Designing a nanobody against a Bradyrhizobium DUF768 protein

The surface this nanobody covers is mostly one face of a helix in a DUF768 domain-containing protein from an unclassified Bradyrhizobium. Two alanines and a leucine form a low hydrophobic patch, bordered by glutamines, an arginine and a glutamate.

Target sequence: MSERVIAFVEQWVTNNVHAGAPAEGEDIQAKSLAQQCRAEALAAGIPAAEIDDEFDDLTAFMSAQIQEANEREEGRS

Starting nanobody: EVQLVESGGGLVQPGGSLRLSCTTSTSLSNILVIGWYRQAPGKQRELVASIVNPTRLKYADSMKGRFTISRDNARNTVFLEMNNLTTEDTAVYYCNAIATDSRGDLRQYWGQGTQVTVSS

The two are predicted to dock like this:
Amino acid sequence: MSERVIAFVEQWVTNNVHAGAPAEGEDIQAKSLAQQCRAEALAAGIPAAEIDDEFDDLTAFMSAQIQEANEREEGRS
Amino acid sequence: EVQLVESGGGLVQPGGSLRLSCTTSTSLSNILVIGWYRQAPGKQRELVASIVNPTRLKYADSMKGRFTISRDNARNTVFLEMNNLTTEDTAVYYCNAIATDSRGDLRQYWGQGTQVTVSS
Repeated sequence: MSERVIAFVEQWVTNNVHAGAPAEGEDIQAKSLAQQCRAEALAAGIPAAEIDDEFDDLTAFMSAQIQEANEREEGRS
Repeated sequence: EVQLVESGGGLVQPGGSLRLSCTTSTSLSNILVIGWYRQAPGKQRELVASIVNPTRLKYADSMKGRFTISRDNARNTVFLEMNNLTTEDTAVYYCNAIATDSRGDLRQYWGQGTQVTVSS
């Protein structure tokens, strides 16, 4: 079910994607996060193909999540 | 490409203990998630415990406190220490690994399984 896949990925991002990553290597970091998310989903019984059906570009999604986390941190004084 | 060999299963009385071993054909540092599942007759395969690279441990709620997963990186081996066993723990226990293959694709690998039987 696509709702289950979305919920899994969003929960995973909440738990694993944090501010403070250096700007250098962000694409490498986003790729690594996407693969770790897929691996943990597969361990939980969600095939990687189901994630890829729901998220057209999981790496790009993770890059956006890194940016959102960094923006929250920068907005603090 | 990754081969997994389980050992340590057998017959044990209720309240007893067993330690399962899973030896991998590759360094554990090359594996993203490695752990143990079990399947009892007539039931679906379920997670018991896993190690998520680099050091995060996960346990099924019902097994927390009785089962301990650990690893020996030098021997490419993951262990499941099972204590206070009951008849409900009777199942085939499978080692499972998730890693990238030589093309970079994510693959899931399973061992053949080792039988654990808890009976008086």

Residues are numbered sequentially along each chain, without an antibody numbering scheme. Every structure here is predicted, and every binding outcome is inferred from those structures rather than measured.

At the start, binder Leu32 and Val33 in CDR1 rest on target Ala39, with Val33 also reaching Glu40. In CDR2, Val52 lies against that glutamate and Arg56 forms a salt bridge with it. In CDR3, Ile98 covers target Ala39, Leu42 and Ala43, Leu106 meets target Arg38 and Ala39, and Gln108 touches target Leu42. Framework Tyr37 hydrogen bonds to the backbone of target Ala43. All swaps are in the binder, and each mutant is built on and compared with the baseline, the best design so far.

1. The model suggests that L32N, I98F and R103S together leave affinity lower than before. Binder Leu32 and Ile98 both touch target Ala39 in the baseline, while Arg103 in CDR3 has no lasting contact. The mutant cannot be placed reliably on the target, so its contacts cannot tell us which swap is responsible, and none is kept.

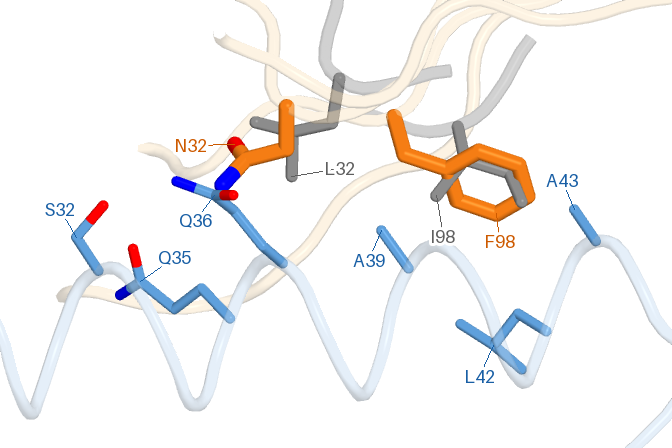
I98F and L32N near target Gln36, Ala39, Leu42 and Ala43, with old side chains in gray, new ones in orange and target residues in blue. Throughout, dashed lines are the polar contacts of just the one model drawn; the description keeps to bonds found in a majority of the models.

2. The I98F mutant is predicted to be a worse binder than the baseline. Isoleucine covers the target's hydrophobic patch, but with phenylalanine no dependable binding mode emerges. Both are nonpolar, so the difficulty may be fitting a larger, rigid ring into CDR3 as it stands. The starting design stays.

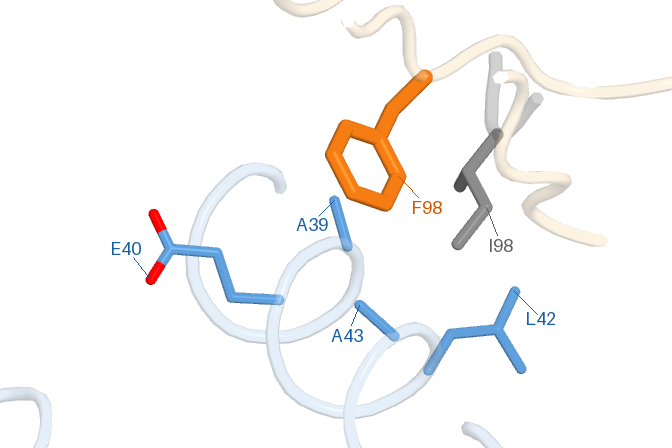
I98F beside target Ala39, Glu40, Leu42 and Ala43.

3. With V52Y, the binder is a comparable predicted hit to the baseline. Tyrosine lies against target Glu40 as valine does, and the backbone of binder Leu32 gains a hydrogen bond to target Gln36. This CDR2 position seems to have room for a ring without profiting from it, and Val52 is retained.

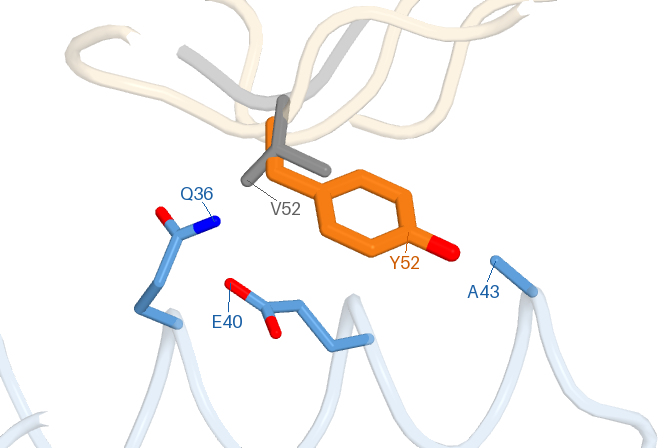
V52Y with target Gln36, Glu40 and Ala43.

4. Under L32N and I98F, computed affinity goes down. Two side chains that touch target Ala39 change, and the model again finds no convincing placement. Binder Arg103 is intact this time, so its replacement is not needed to explain mutant 1. The baseline is unchanged.

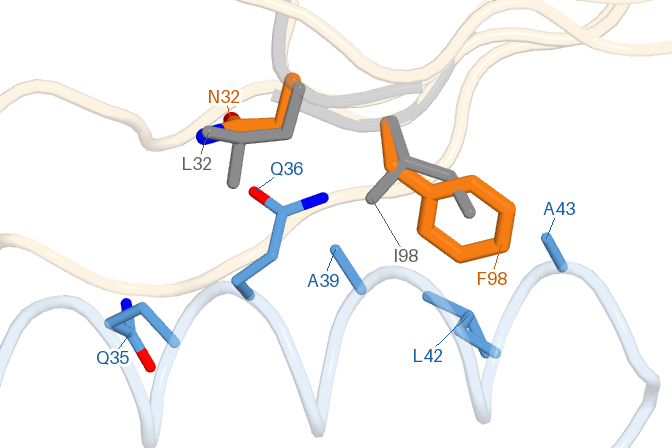
I98F and L32N, overlaid on the earlier design's pose, near target Gln35, Gln36, Ala39, Leu42 and Ala43.

5. With I98F, T100P and L106V, predicted engagement with the target intensifies greatly. Phe98 covers the same three target residues as isoleucine. Pro100 settles against target Gln35, which threonine only grazes, and Val106 reaches target Gln35 and Leu42 as well as Arg38 and Ala39. In CDR1, Leu32 gains contact with target Gln35 and Gln36, including a backbone hydrogen bond to the latter. Since I98F alone is unfavorable, its surroundings probably matter: the shorter valine may make room for the ring, and proline may stiffen CDR3 in a suitable shape. No single swap can take the credit, and all three enter the new baseline.

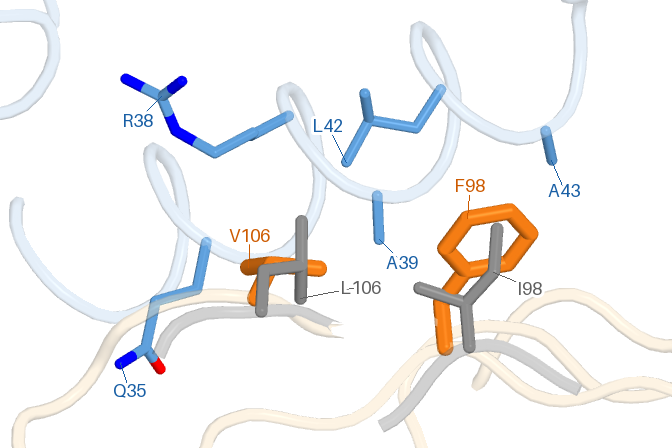
L106V and I98F with target Gln35, Arg38, Ala39, Leu42 and Ala43.

6. The model suggests that V33A, N53L and G104R leave affinity far lower than before. In the baseline, Val33 rests on target Ala39 and Glu40, Asn53 in CDR2 brushes target Gln36, and the backbone of Gly104 in CDR3 hydrogen bonds to target Gln35. The mutant has no trustworthy docked structure. Alanine offers less surface, and arginine may disfavor a backbone shape that glycine allows, but these effects cannot be separated. All three swaps are dropped.

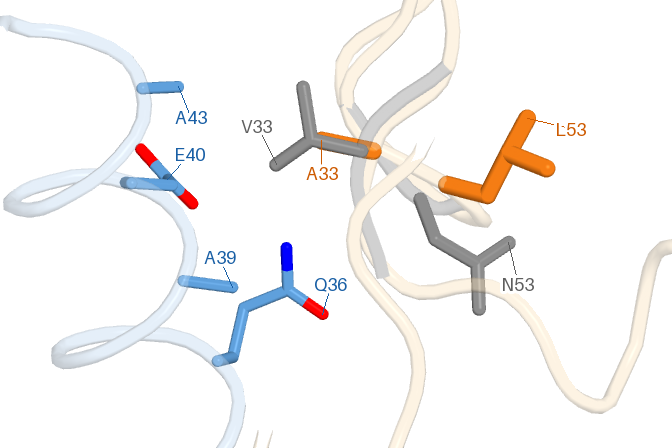
V33A and N53L, overlaid on the earlier design's pose, with target Gln36, Ala39, Glu40 and Ala43.

7. The mutant carrying L32N and R107V is predicted to be a better binder than the baseline. Asn32 gives up leucine's contact with target Gln35 but still touches Gln36 and Ala39, keeps the backbone hydrogen bond to Gln36, and adds another through its side chain. Two amides pair readily, which plausibly explains the gain. Binder position 107 in CDR3 has no persistent target contact before or after, though an indirect contribution is possible. Both swaps are carried forward.

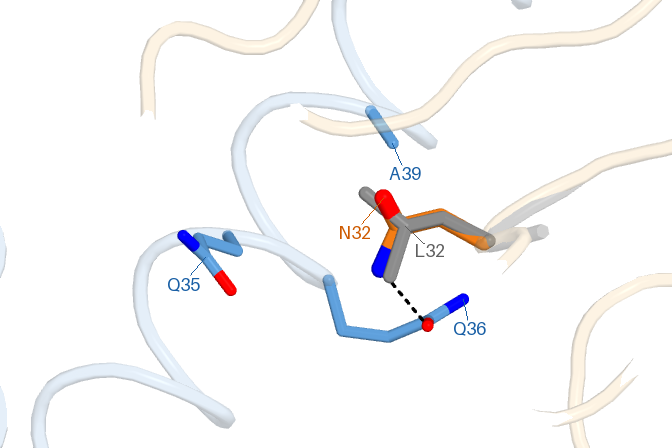
L32N beside target Gln35, Gln36 and Ala39.

8. With N32L, P100V and G104Q, the binder is a much weaker predicted hit than the baseline. These swaps alter three residues that hold target Gln35 and Gln36, and the resulting complex is too uncertain to read. Leu32 is tolerated in mutant 5, so suspicion falls more on losing proline and glycine, whose unusual backbone preferences may shape CDR3. The baseline stands.

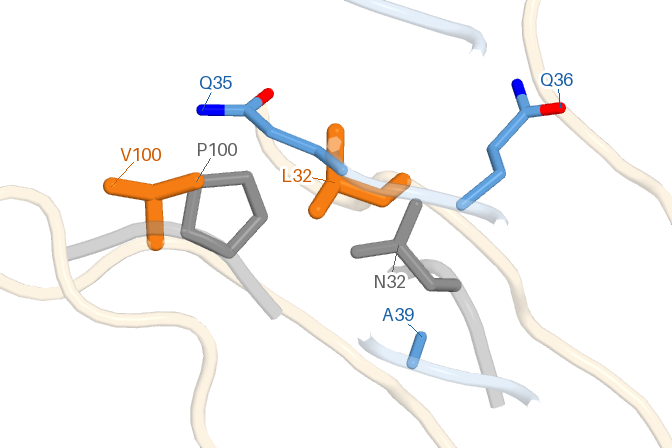
N32L and P100V near target Gln35, Gln36 and Ala39.

9. Under N32V, V52T and P100D, modelled affinity goes down sharply. Val32 touches target Gln35 and Gln36 but lacks asparagine's hydrogen bonds and its contact with Ala39. Thr52 meets target Gln36 instead of Glu40, and Asp100 hydrogen bonds to target Gln35 where proline lay against it. Binder Asn53 gains a backbone hydrogen bond to target Ser32, while binder Val33 loses target Ala43. The contacts seem to drift away from the hydrophobic patch, and the new polar bonds apparently do not compensate. Nothing is kept.

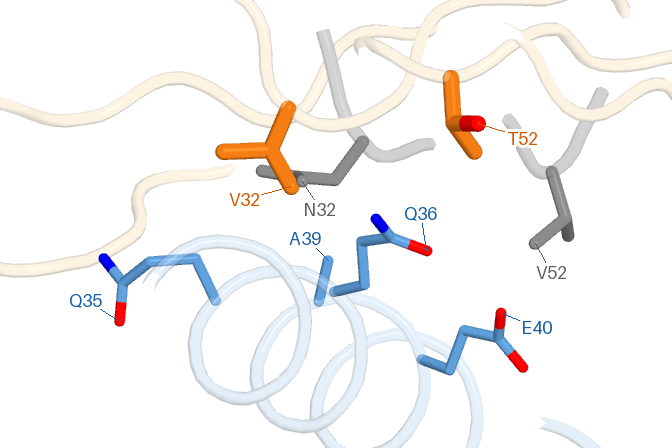
N32V and V52T with target Gln35, Gln36, Ala39 and Glu40.

10. With N53G, F98L and V106L, predicted engagement fades markedly. Binder Phe98 and Val106 share target Ala39 and Leu42 in the baseline, while Asn53 only skims target Gln36. No reliable arrangement is found for the mutant. Two leucines preserve hydrophobic character, so shape may be what counts, although glycine could also loosen CDR2. The swaps are discarded.

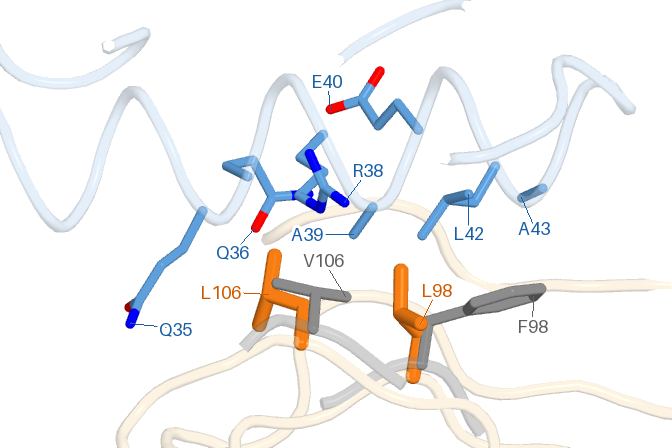
V106L and F98L, overlaid on the earlier design's pose, facing target Gln35, Arg38, Ala39, Leu42 and Ala43.

11. The model suggests that V33T, N53L and P100I leave affinity much lower than before. Threonine brings a hydroxyl to where Val33 meets the methyl groups of target Ala39 and Ala43. Leucine removes an amide near target Gln36, and isoleucine replaces the proline ring beside target Gln35. Any of these could be costly, but without a credible bound structure the cause stays open. The baseline remains.

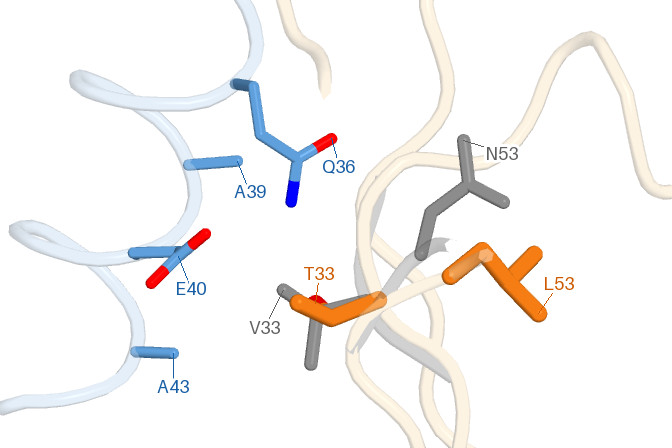
V33T and N53L, overlaid on the earlier design's pose, near target Gln36, Ala39, Glu40 and Ala43.

12. The mutant carrying N53L and P100F is predicted to be a far worse binder than the baseline. The model cannot settle on how it docks. Phenylalanine may crowd target Gln35 or release the backbone constraint of Pro100. However, N53L, near target Gln36, also appears in mutants 6 and 11 and is just as much a suspect. Neither swap is kept.

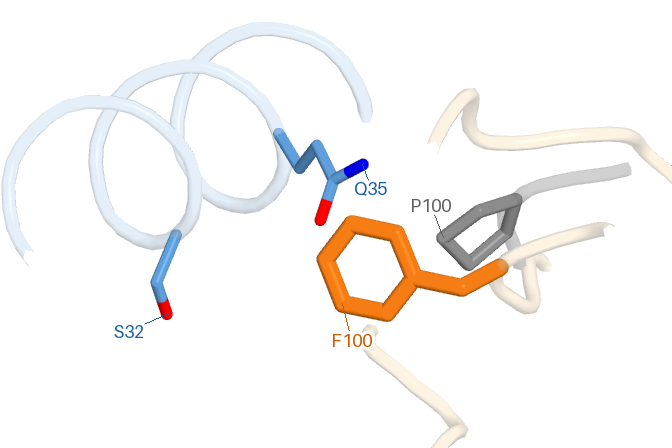
P100F, overlaid on the earlier design's pose, beside target Ser32 and Gln35.

13. With N32R alone, the binder is a much weaker predicted hit than the baseline. Asn32 fits against target Gln36 and Ala39 and hydrogen bonds to the glutamine, whereas the arginine mutant has no well-defined placement. Arginine can donate hydrogen bonds too, and nonpolar leucine is tolerated here, so excess length or positive charge is the likelier problem. Asn32 stays.

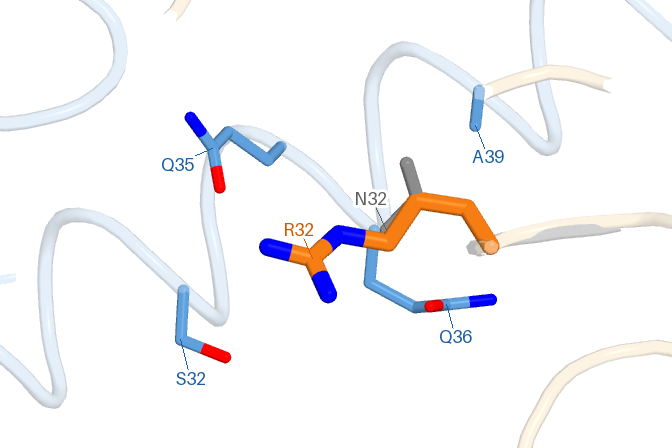
N32R, overlaid on the earlier design's pose, with target Ser32, Gln35, Gln36 and Ala39.

14. Under P54Q, computed affinity goes up. Neither proline nor glutamine at this CDR2 position makes a stable contact with the target, so direct contacts do not explain the result. The neighboring binder residue Asn53, however, now rests against target Gln36, which it previously only brushed. Removing proline may let the loop relax toward the helix. Gln54 joins the baseline.

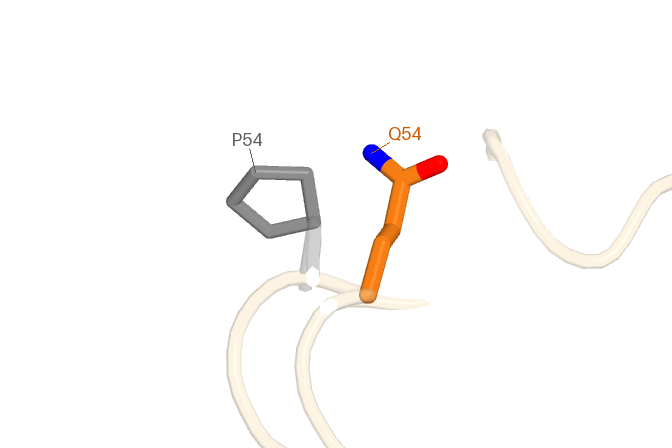
P54Q, with no target residue close enough to be drawn.

15. With N32L, V33K and N53Q, predicted engagement fades severely. Binder Asn32 and Asn53 both contact target Gln36 in the baseline, and Val33 covers target Ala39, Glu40 and Ala43. The mutant's position on the target is unresolved. Lysine could in principle pair with the glutamate, but it brings a long, charged chain to a largely nonpolar spot, while the other swaps may disturb the fit around Gln36. None is adopted.

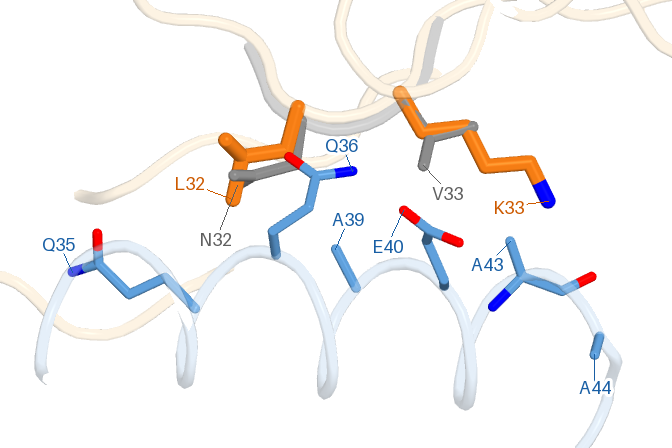
V33K and N32L, overlaid on the earlier design's pose, near target Gln36, Ala39, Glu40 and Ala43.

16. The model suggests that V52E and F98W leave affinity far lower than before. Glutamate puts a negative charge where Val52 touches target Glu40, inviting repulsion, and tryptophan may be too large for the space Phe98 fills over target Ala39, Leu42 and Ala43. Both ideas are inferences, since the swaps come together and yield no dependable complex. The baseline holds.

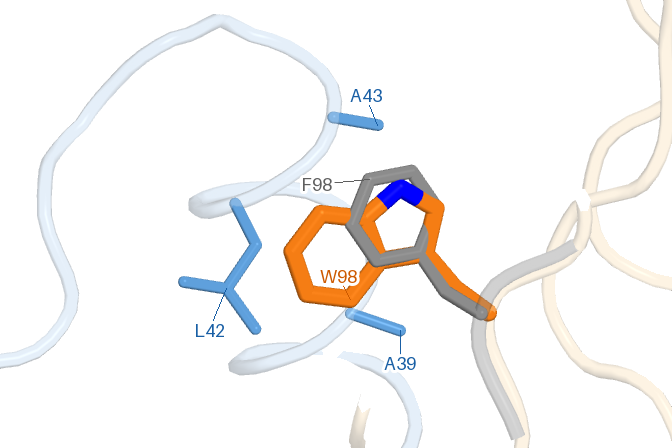
F98W, overlaid on the earlier design's pose, beside target Ala39, Leu42 and Ala43.

The best design overall is mutant 14, which carries L32N, P54Q, I98F, T100P, L106V and R107V. It is predicted to bind far better than the starting nanobody, and its interface is modelled with confidence.

Final nanobody: EVQLVESGGGLVQPGGSLRLSCTTSTSLSNINVIGWYRQAPGKQRELVASIVNQTRLKYADSMKGRFTISRDNARNTVFLEMNNLTTEDTAVYYCNAFAPDSRGDVVQYWGQGTQVTVSS

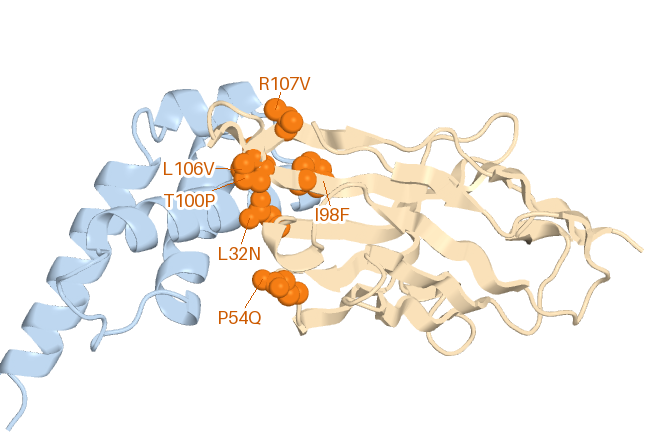
The whole final complex, with the target in pale blue, the binder in pale orange and side chains that differ from the start as orange spheres.

The predictions favor a closely fitted nonpolar cover for target Ala39, Leu42 and Ala43, supplied by binder Val33, Phe98 and Val106. The ring at 98 is favored in company with Pro100 and the compact Val106, so treat those three as a unit. Around this patch, target Gln35 is met by binder Pro100 and the Gly104 backbone, and target Gln36 by the short amides of Asn32 and Asn53, with glutamine preferred to proline at neighboring position 54. Target Glu40 takes a positive partner in Arg56 and an uncharged neighbor at binder position 52, where valine and tyrosine fare alike.

The predictions argue most directly against arginine at binder position 32 and against adding Phe98 to an otherwise unchanged CDR3. On the weaker evidence of combined swaps, they also discourage smaller, polar or charged residues at 33, an acid at 52, leucine or tryptophan at 98, and replacing Asn53, Pro100 or Gly104.